# Designing an antibody Fv against [ribosomal protein bS18]-alanine N-acetyltransferase

The target, from Sulfurimonas lithotrophica: MIIKKAQKTDVKALVKLENETFSDANFPLSRESFYYHIKRNLLLVVYDDKFELLGYALALIHRKKAKLYSLCIQKSYRGSGIAKKLMEQLFYSLNQLNFKIIILEVRQDNYGAINFYKKLGFKQLAISLSFYKDGSNALIMERKIVN

The starting Fv, each chain numbered sequentially: VH: QVQLQQSGPGLVKPSGTLSLTCAVSGASIADRQLLSWVRQSPGRGLEWIGGILVGEPPLYSPSLKSRVTMSVDQPKNQFSLHLTSVTAADTAVYYCARESRDEHYWGQGTLVTVSS VL: DIQLTQSPSSLSVSVGDRVTITCRASQAIGNRLAWYQQKPGKAPKLLLYARYKRASGVPSRFSGSGSGTDFTLTISSLQPEDFATYYCQHYGKKSFFGGGTKVEIK

In silico complex, binder last:
């Protein structure tokens, strides 16, 4: 299993995974979106030993606090600890970029995701009322990036 | 209830700047939401002006790109349109919109007339 | 850029008629094709997205089909409230609209 910073050669695989994961549910990131984020932000990819793309993590870094923009794991590999390893590498890379804090938004009723982020050291910072399209609230969560 | 409330002047002088703001209530502007401006005139039907996938830079219609800017203010829960160097051809009803998978929220529309 | 051509530009029809409106794209556009209904003085209202999926609260008499470059909106039995103008849209980071089809009472 190899975790690395994404390059332009990864975009075809990223677009395929994105469309398989988000096809009719959300607006999936486009080819142009991935090229933009490779250049401007922190995009990490994870591959297995057979060079199959297992997932990615994307943080926005042109901000005072970094923000988790997208975390995507191939459906057949969810719950295998890949997301944890990918996020740990993301935190390390953000530390090397001198970020002290990463934030995210998550649905208040998504208890599984909230527990996952809490185990990674995220803490609830705030509730944003009526944050999502169906009027559901978001938890705003924050994690320190420190040694 | 999610609502989009538009504000801005309905009359703009030729060569001036058209400026509109769309305030969102009932939901927050979030990353990966698509925010857009569309206009409608009798001679052109519905015309997309530009859009922002929140978290990425705006994209604009090629015919308007040199004159248009759009922005998002997440803390104020608003997004805005600016169109410079307007002419009578820019007279239209302007709509803001927020798109989701299975629902769209459109503003009430603002008639902007370009007249001396 | 993508051009969407709607046909016909107008229809004169009666309540209960089956109505078919077509939208043709200048190139293949995949899944992101939407249909809107607009009544005079009102903003457009989403009917269908992803070619065939009905938006919340849209009656089952509205259906969509097609792929590649050719797409169809069908109203299986026109109701009095369905007299309106209909637009197709290719949506995404960039968006393109068809010219519209006005559905009028015969």

All structures and outcomes here are computed predictions, not measurements of binding.

## Around target Phe27 and Tyr69

What does heavy-chain p.Ala27Val + p.Ser28Tyr + p.Leu34Phe + p.Ser100Ala do? Ser28 hydrogen-bonds to target Ser128, Leu34 rests on target Phe27, and the others only graze the target. The set is predicted to be tolerated, ranking about level, and the start remains the running best. Tyr28 hydrogen-bonds to target Glu105 and lies against target Ser128 and Phe131, while Phe34 still meets target Phe27. Both sites apparently have room for a ring.

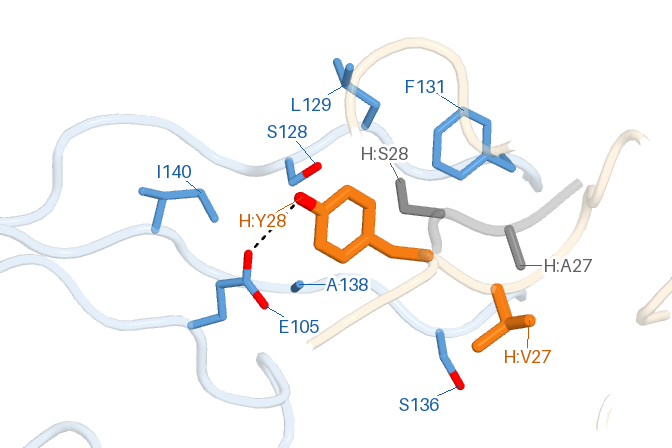
Heavy-chain p.Ser28Tyr + p.Ala27Val near target Glu105, Ser128 and Phe131, with old side chains gray, new ones orange and target residues blue. Throughout, dashed lines are the polar contacts of just the one model drawn; the text goes by what most predictions agree on, which may be fewer bonds.

How does heavy-chain p.Asp31Arg + p.Arg32Tyr + p.Val54Ile fare with light-chain p.Arg32Asp? Heavy-chain Asp31 and Arg32 form salt bridges with target Lys67 and Glu18, Val54's backbone bonds to target Tyr69, and light-chain Arg32 touches target Pro28. The variant ranks far lower, with no reliable placement. Giving up both salt bridges may contribute.

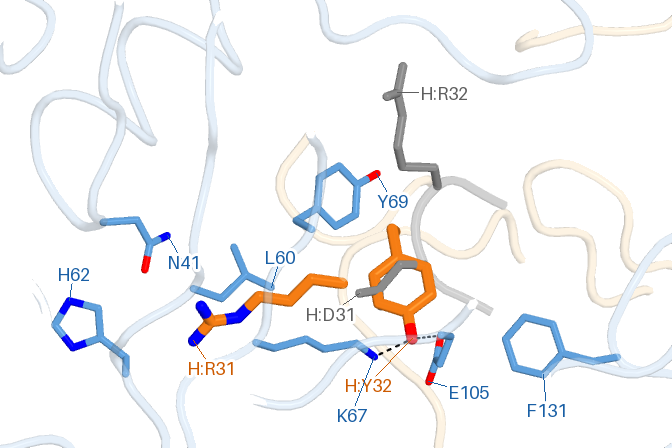
Heavy-chain p.Arg32Tyr + p.Asp31Arg with target Lys67 and Tyr69.

What about heavy-chain p.Ala27Leu + p.Val54Leu + p.Glu56Val + p.Ser100Glu? Besides Val54's backbone bond, the main contacts here are Glu56's hydrogen bonds to target Ser33 and His37. The set is predicted to be severely damaging, leaving the pose uncertain. Valine's side chain cannot accept hydrogen bonds, one possible cause.

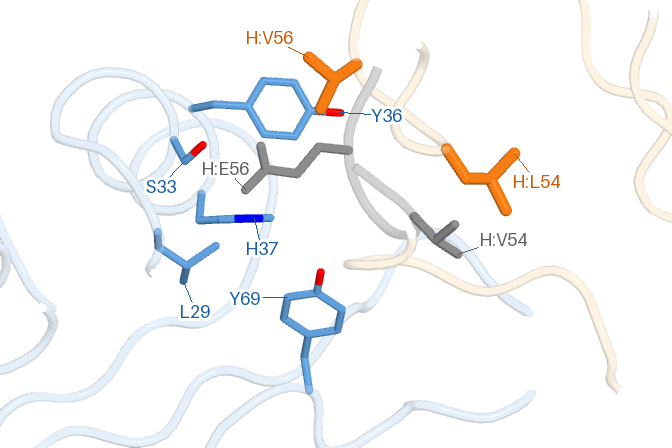
Heavy-chain p.Glu56Val + p.Val54Leu near target Ser33, His37 and Tyr69.

What follows from heavy-chain p.Leu34Pro + p.Pro57Asn + p.Ser100Arg with light-chain p.Gly92Met? Leu34 and Pro57 lie against target Phe27 and Tyr36, respectively; the others brush target Phe27. This ranks far lower and yields no dependable complex. Moving prolines may reshape the loops that meet these rings.

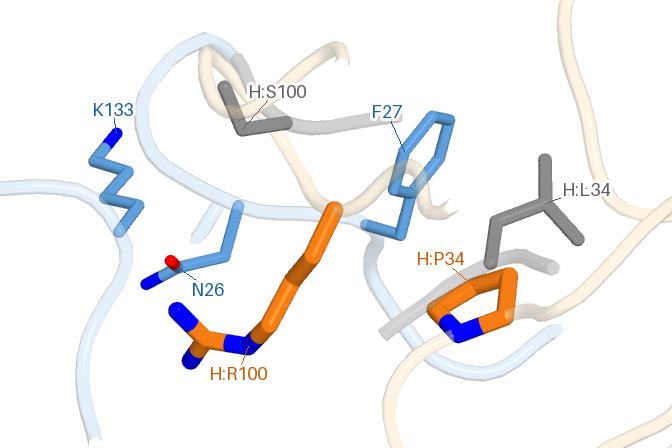
Heavy-chain p.Ser100Arg + p.Leu34Pro, overlaid on the earlier pose, near target Asn26 and Phe27.

## Around target Asp24, Lys67 and Phe131

Where does heavy-chain p.Asp31Gln + p.Val54Tyr + p.Arg101Asn with light-chain p.Gly92Ser rank? Asp31 pairs with target Lys67, Val54 bonds to target Tyr69, Arg101 skims target Ala25 and Asn26, and Gly92 skims target Phe27. It ranks far higher and becomes the running best.

The pose shifts. Gln31 hydrogen-bonds to target Phe131's backbone, Tyr54 keeps the backbone bond and reaches target Lys67, and Asn101 bonds to target Asp24 and Asn26. Heavy-chain Ser28 trades target Ser128 for a backbone bond with target Phe131, while light-chain Ser92 stays peripheral. These hydrogen bonds plausibly outweigh the lost salt bridge, though no mutation can be credited alone.

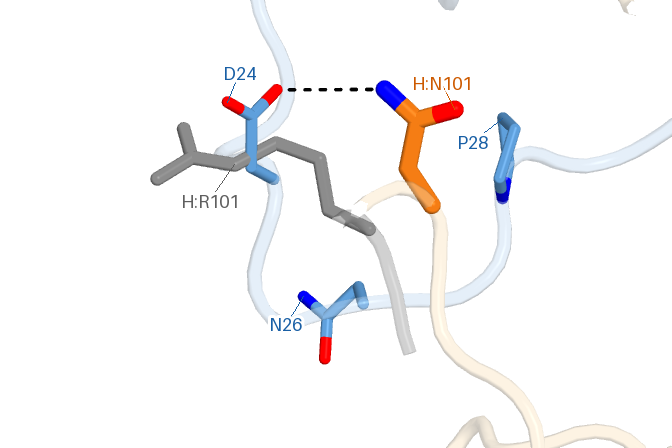
Heavy-chain p.Arg101Asn with target Asp24, Asn26 and Pro28, the old binder overlaid on the new pose.

What does heavy-chain p.Ala30Arg + p.Leu53Ile change? Ala30 sits against target Phe131, and Leu53 against target Phe27. The pair is predicted to be advantageous and is carried forward as the running best. Arg30 spans target Phe131 and Tyr132, Ile53 makes only light contact, and heavy-chain Gln31 moves to target Tyr69. Arginine's long chain and flat tip may suit the aromatic patch, but its effect is not isolated.

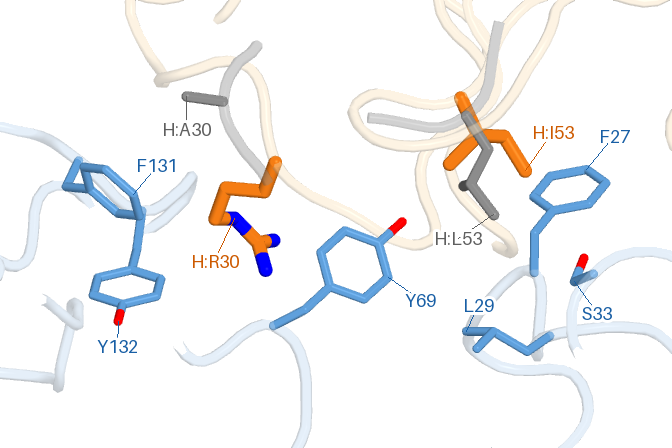
Heavy-chain p.Leu53Ile + p.Ala30Arg near target Phe27, Phe131 and Tyr132.

## Around target Ser33 and Lys133

How does heavy-chain p.Glu56Leu + p.Asp102Gly + p.Glu103Leu with light-chain p.Tyr91Phe compare? Glu56 bonds to target Ser33 and His37, Asp102 and Glu103 pair with target Lys133, and Tyr91 has no persistent contact. The variant ranks far lower, without a trustworthy pose. Stripping these carboxylates probably deprives the target of polar partners.

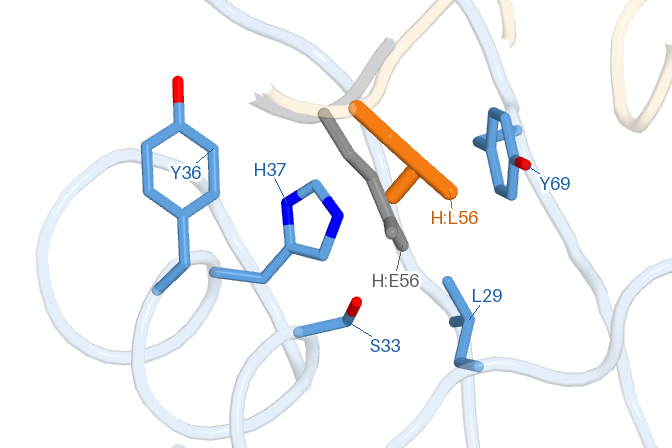
Heavy-chain p.Glu56Leu beside target Ser33 and His37.

What happens with heavy-chain p.Asp102Thr and light-chain p.Lys93Asp? Asp102 pairs with target Lys133, and Lys93 hydrogen-bonds to target Ser30 and Ser33. The prediction is heavily damaging. Thr102 loses the salt bridge, while Asp93 keeps the bond to target Ser30 but sits near target Glu32, where like charges may repel.

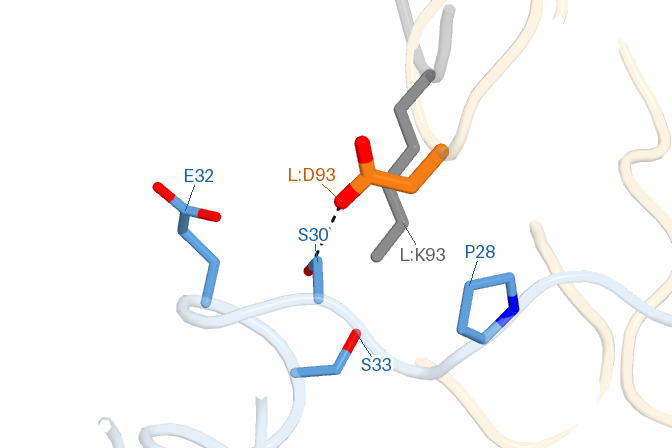
Light-chain p.Lys93Asp near target Ser30, Glu32 and Ser33.

And heavy-chain p.Ser28Tyr + p.Gln31Trp + p.Glu56Leu + p.Glu103Tyr? These positions contact target Phe131, Tyr69, Ser33 with His37, and Lys133, respectively. The set ranks far lower and cannot be placed reliably. Tyr28 is tolerated in the first trial, so the lost acids, the bulky tryptophan or the since-shifted pose may matter.

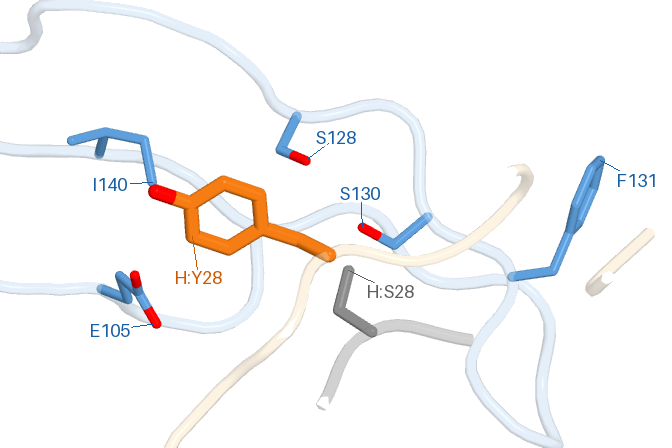
Heavy-chain p.Ser28Tyr near target Ser128 and Phe131.

What is the effect of heavy-chain p.His104Phe with light-chain p.Lys93Asp? His104 has no lasting target contact, whereas Lys93 bonds to target Ser30 and Ser33. Ranking falls steeply, and no convincing pose emerges. Suspicion returns to the charge reversal, although Phe104 could act indirectly.

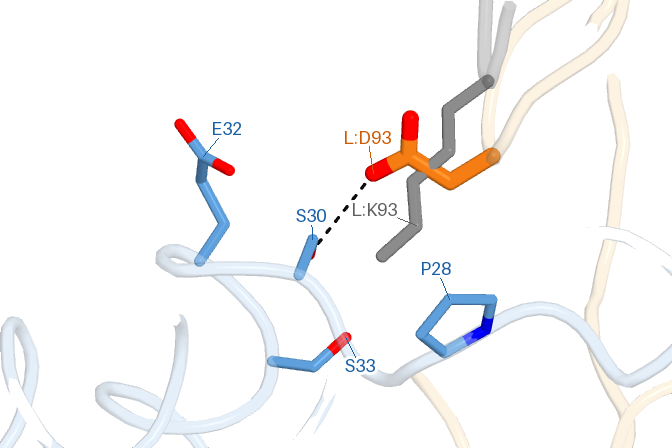
Light-chain p.Lys93Asp with target Pro28, Ser30, Glu32 and Ser33.

## Across the target's aromatic surfaces

How does heavy-chain p.Gln31Val + p.Glu99Leu fare alongside light-chain p.Arg32Asn + p.Ser92Met? Gln31 hydrogen-bonds to target Tyr69's backbone, Arg32 leans on target Phe27, and the others graze that ring. The combination is predicted to be strongly damaging. Val31 touches target Lys67 and Tyr69 without the hydrogen bond, and Asn32 loses steady contact. The pose shifts, taking heavy-chain Ser28 and Arg30 off target Phe131, which may explain much of the drop.

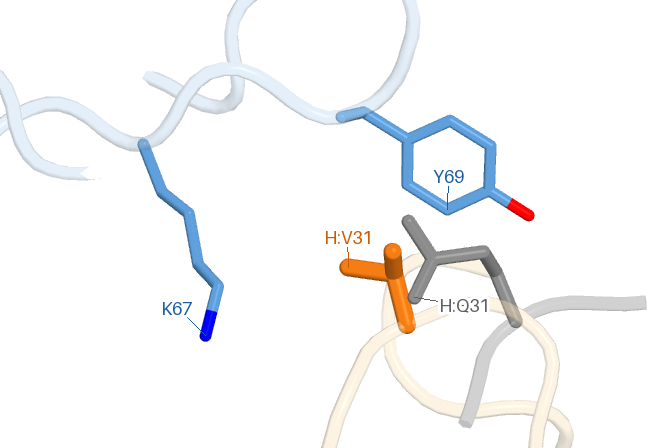
Heavy-chain p.Gln31Val beside target Lys67 and Tyr69.

What does heavy-chain p.Leu34Gln + p.Asp102Thr bring? Leu34 covers target Phe27, and Asp102 pairs with target Lys133. It ranks lower. Gln34 still meets the ring, but Thr102 only brushes target Asp24 and Ala25. The missing salt bridge and a polar group against phenylalanine are both plausible costs.

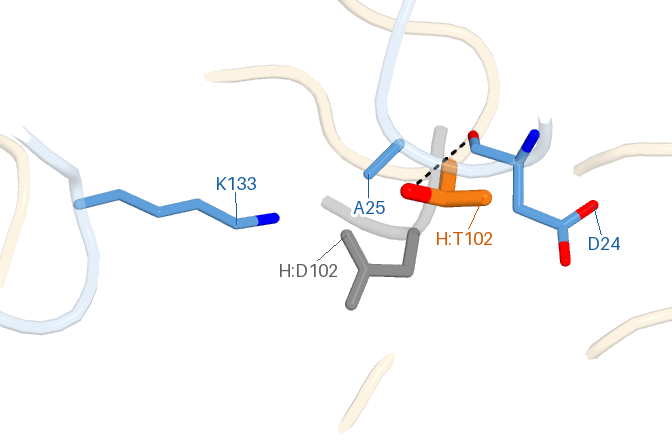
Heavy-chain p.Asp102Thr near target Asp24, Ala25 and Lys133.

How does heavy-chain p.Arg30Lys + p.Gly55Ser + p.Tyr105Arg with light-chain p.Ser92Leu rank? Arg30 lies across target Phe131 and Tyr132, Gly55 and Ser92 touch the target lightly, and Tyr105 makes no steady contact. It ranks far lower, its placement unresolved. The contacts offer no clear explanation.

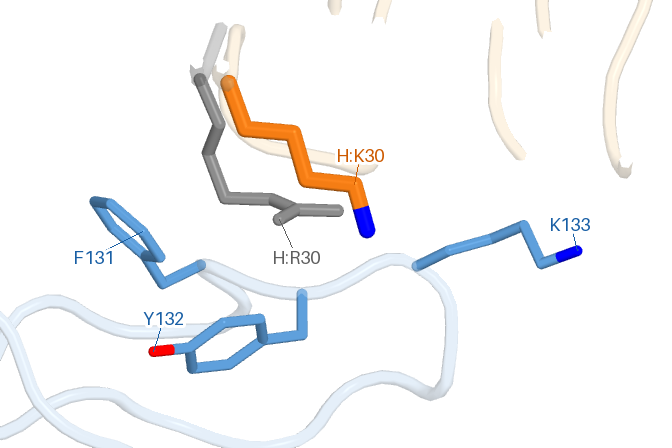
Heavy-chain p.Arg30Lys, overlaid on the earlier pose, near target Phe131 and Tyr132.

What about heavy-chain p.Ser28Ile + p.Tyr54Ala + p.Tyr105Lys with light-chain p.Tyr91Asp? Ser28 bonds to target Phe131, and Tyr54 to target Arg63, Lys67 and Tyr69; the other tyrosines lack stable contacts. The set is predicted to be very damaging, with no credible pose. Alanine cannot replace Tyr54's side-chain bonds, and the other tyrosines may support the Fv itself.

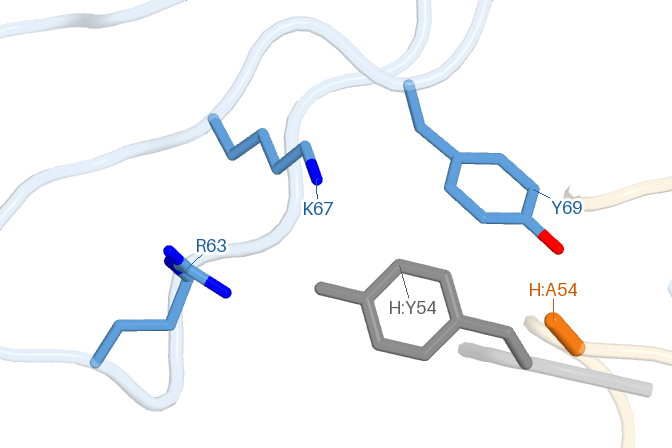
Heavy-chain p.Tyr54Ala, overlaid on the earlier pose, with target Arg63, Lys67 and Tyr69.

What comes of heavy-chain p.Arg30Leu + p.Arg32Trp + p.Glu56Leu + p.Asp102Gln? Arg32 pairs with target Glu18, hydrogen-bonds to target Tyr56 and Ser70, and nestles among target Phe22, Phe27 and Leu29. The others contact target Phe131, Ser33 and Lys133, respectively. The variant ranks far lower and has no reliable pose. Tryptophan is unlikely to reproduce arginine's network, but the other losses confound this.

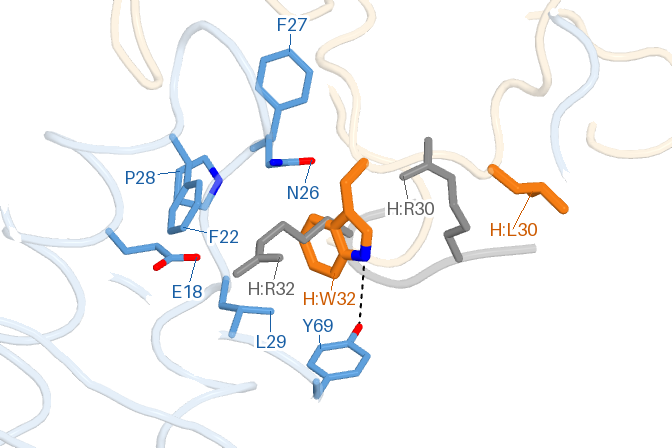
Heavy-chain p.Arg32Trp + p.Arg30Leu with target Glu18, Phe22, Phe27 and Leu29.

How does heavy-chain p.Leu34Gln combine with light-chain p.Lys93Asp? Leu34 touches target Phe27, and Lys93 bonds to target Ser30 and Ser33. The pair ranks far lower. Gln34 retains its contact, but Asp93 merely rests on target Ser30. Heavy-chain p.Leu34Gln and p.Asp102Thr each fare worse with this charge reversal than with each other, suggesting it is the costliest of the three.

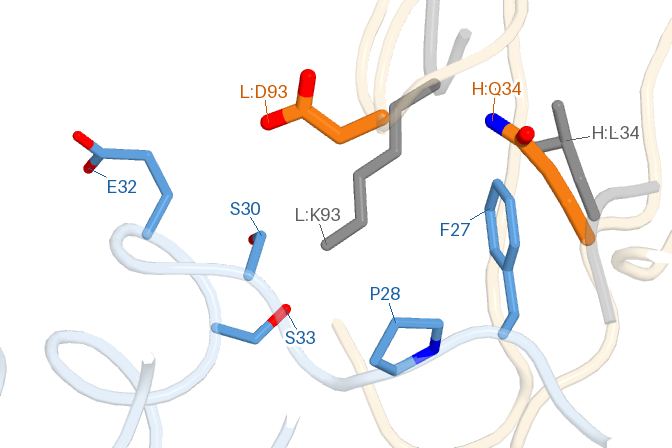
Light-chain p.Lys93Asp and heavy-chain p.Leu34Gln near target Phe27, Ser30 and Ser33.

## The whole interface

The overall best ranks far above the start and has a confidently predicted interface. It carries heavy-chain p.Ala30Arg + p.Asp31Gln + p.Leu53Ile + p.Val54Tyr + p.Arg101Asn and light-chain p.Gly92Ser.

Its sequence: VH: QVQLQQSGPGLVKPSGTLSLTCAVSGASIRQRQLLSWVRQSPGRGLEWIGGIIYGEPPLYSPSLKSRVTMSVDQPKNQFSLHLTSVTAADTAVYYCARESNDEHYWGQGTLVTVSS VL: DIQLTQSPSSLSVSVGDRVTITCRASQAIGNRLAWYQQKPGKAPKLLLYARYKRASGVPSRFSGSGSGTDFTLTISSLQPEDFATYYCQHYSKKSFFGGGTKVEIK

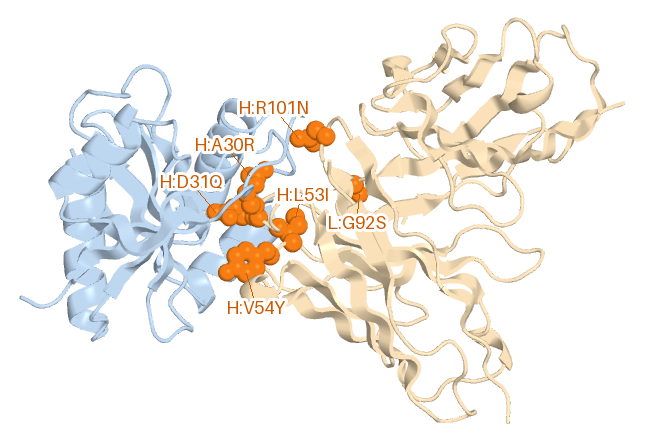
The final complex, target pale blue and binder pale orange, with side chains that differ from the start as orange spheres.

Although no mutation is tested alone, the predictions favor heavy-chain Arg32 reaching target Glu18, a hydrophobic heavy-chain residue 34 on target Phe27, and heavy-chain Ser28 and Arg30 along target Phe131. They favor neutral hydrogen-bonding side chains at heavy-chain Gln31, Tyr54 and Asn101, facing target Tyr69, Lys67 and Asp24, respectively.

They also favor acids at heavy-chain 56, for target Ser33 and His37, and at heavy-chain 102 and 103, for target Lys133, with lysine at light-chain 93 by target Ser30 and Ser33. They argue against replacing those acids with uncharged residues, putting aromatics at heavy-chain 32, or bringing an acid to light-chain 93, near target Glu32.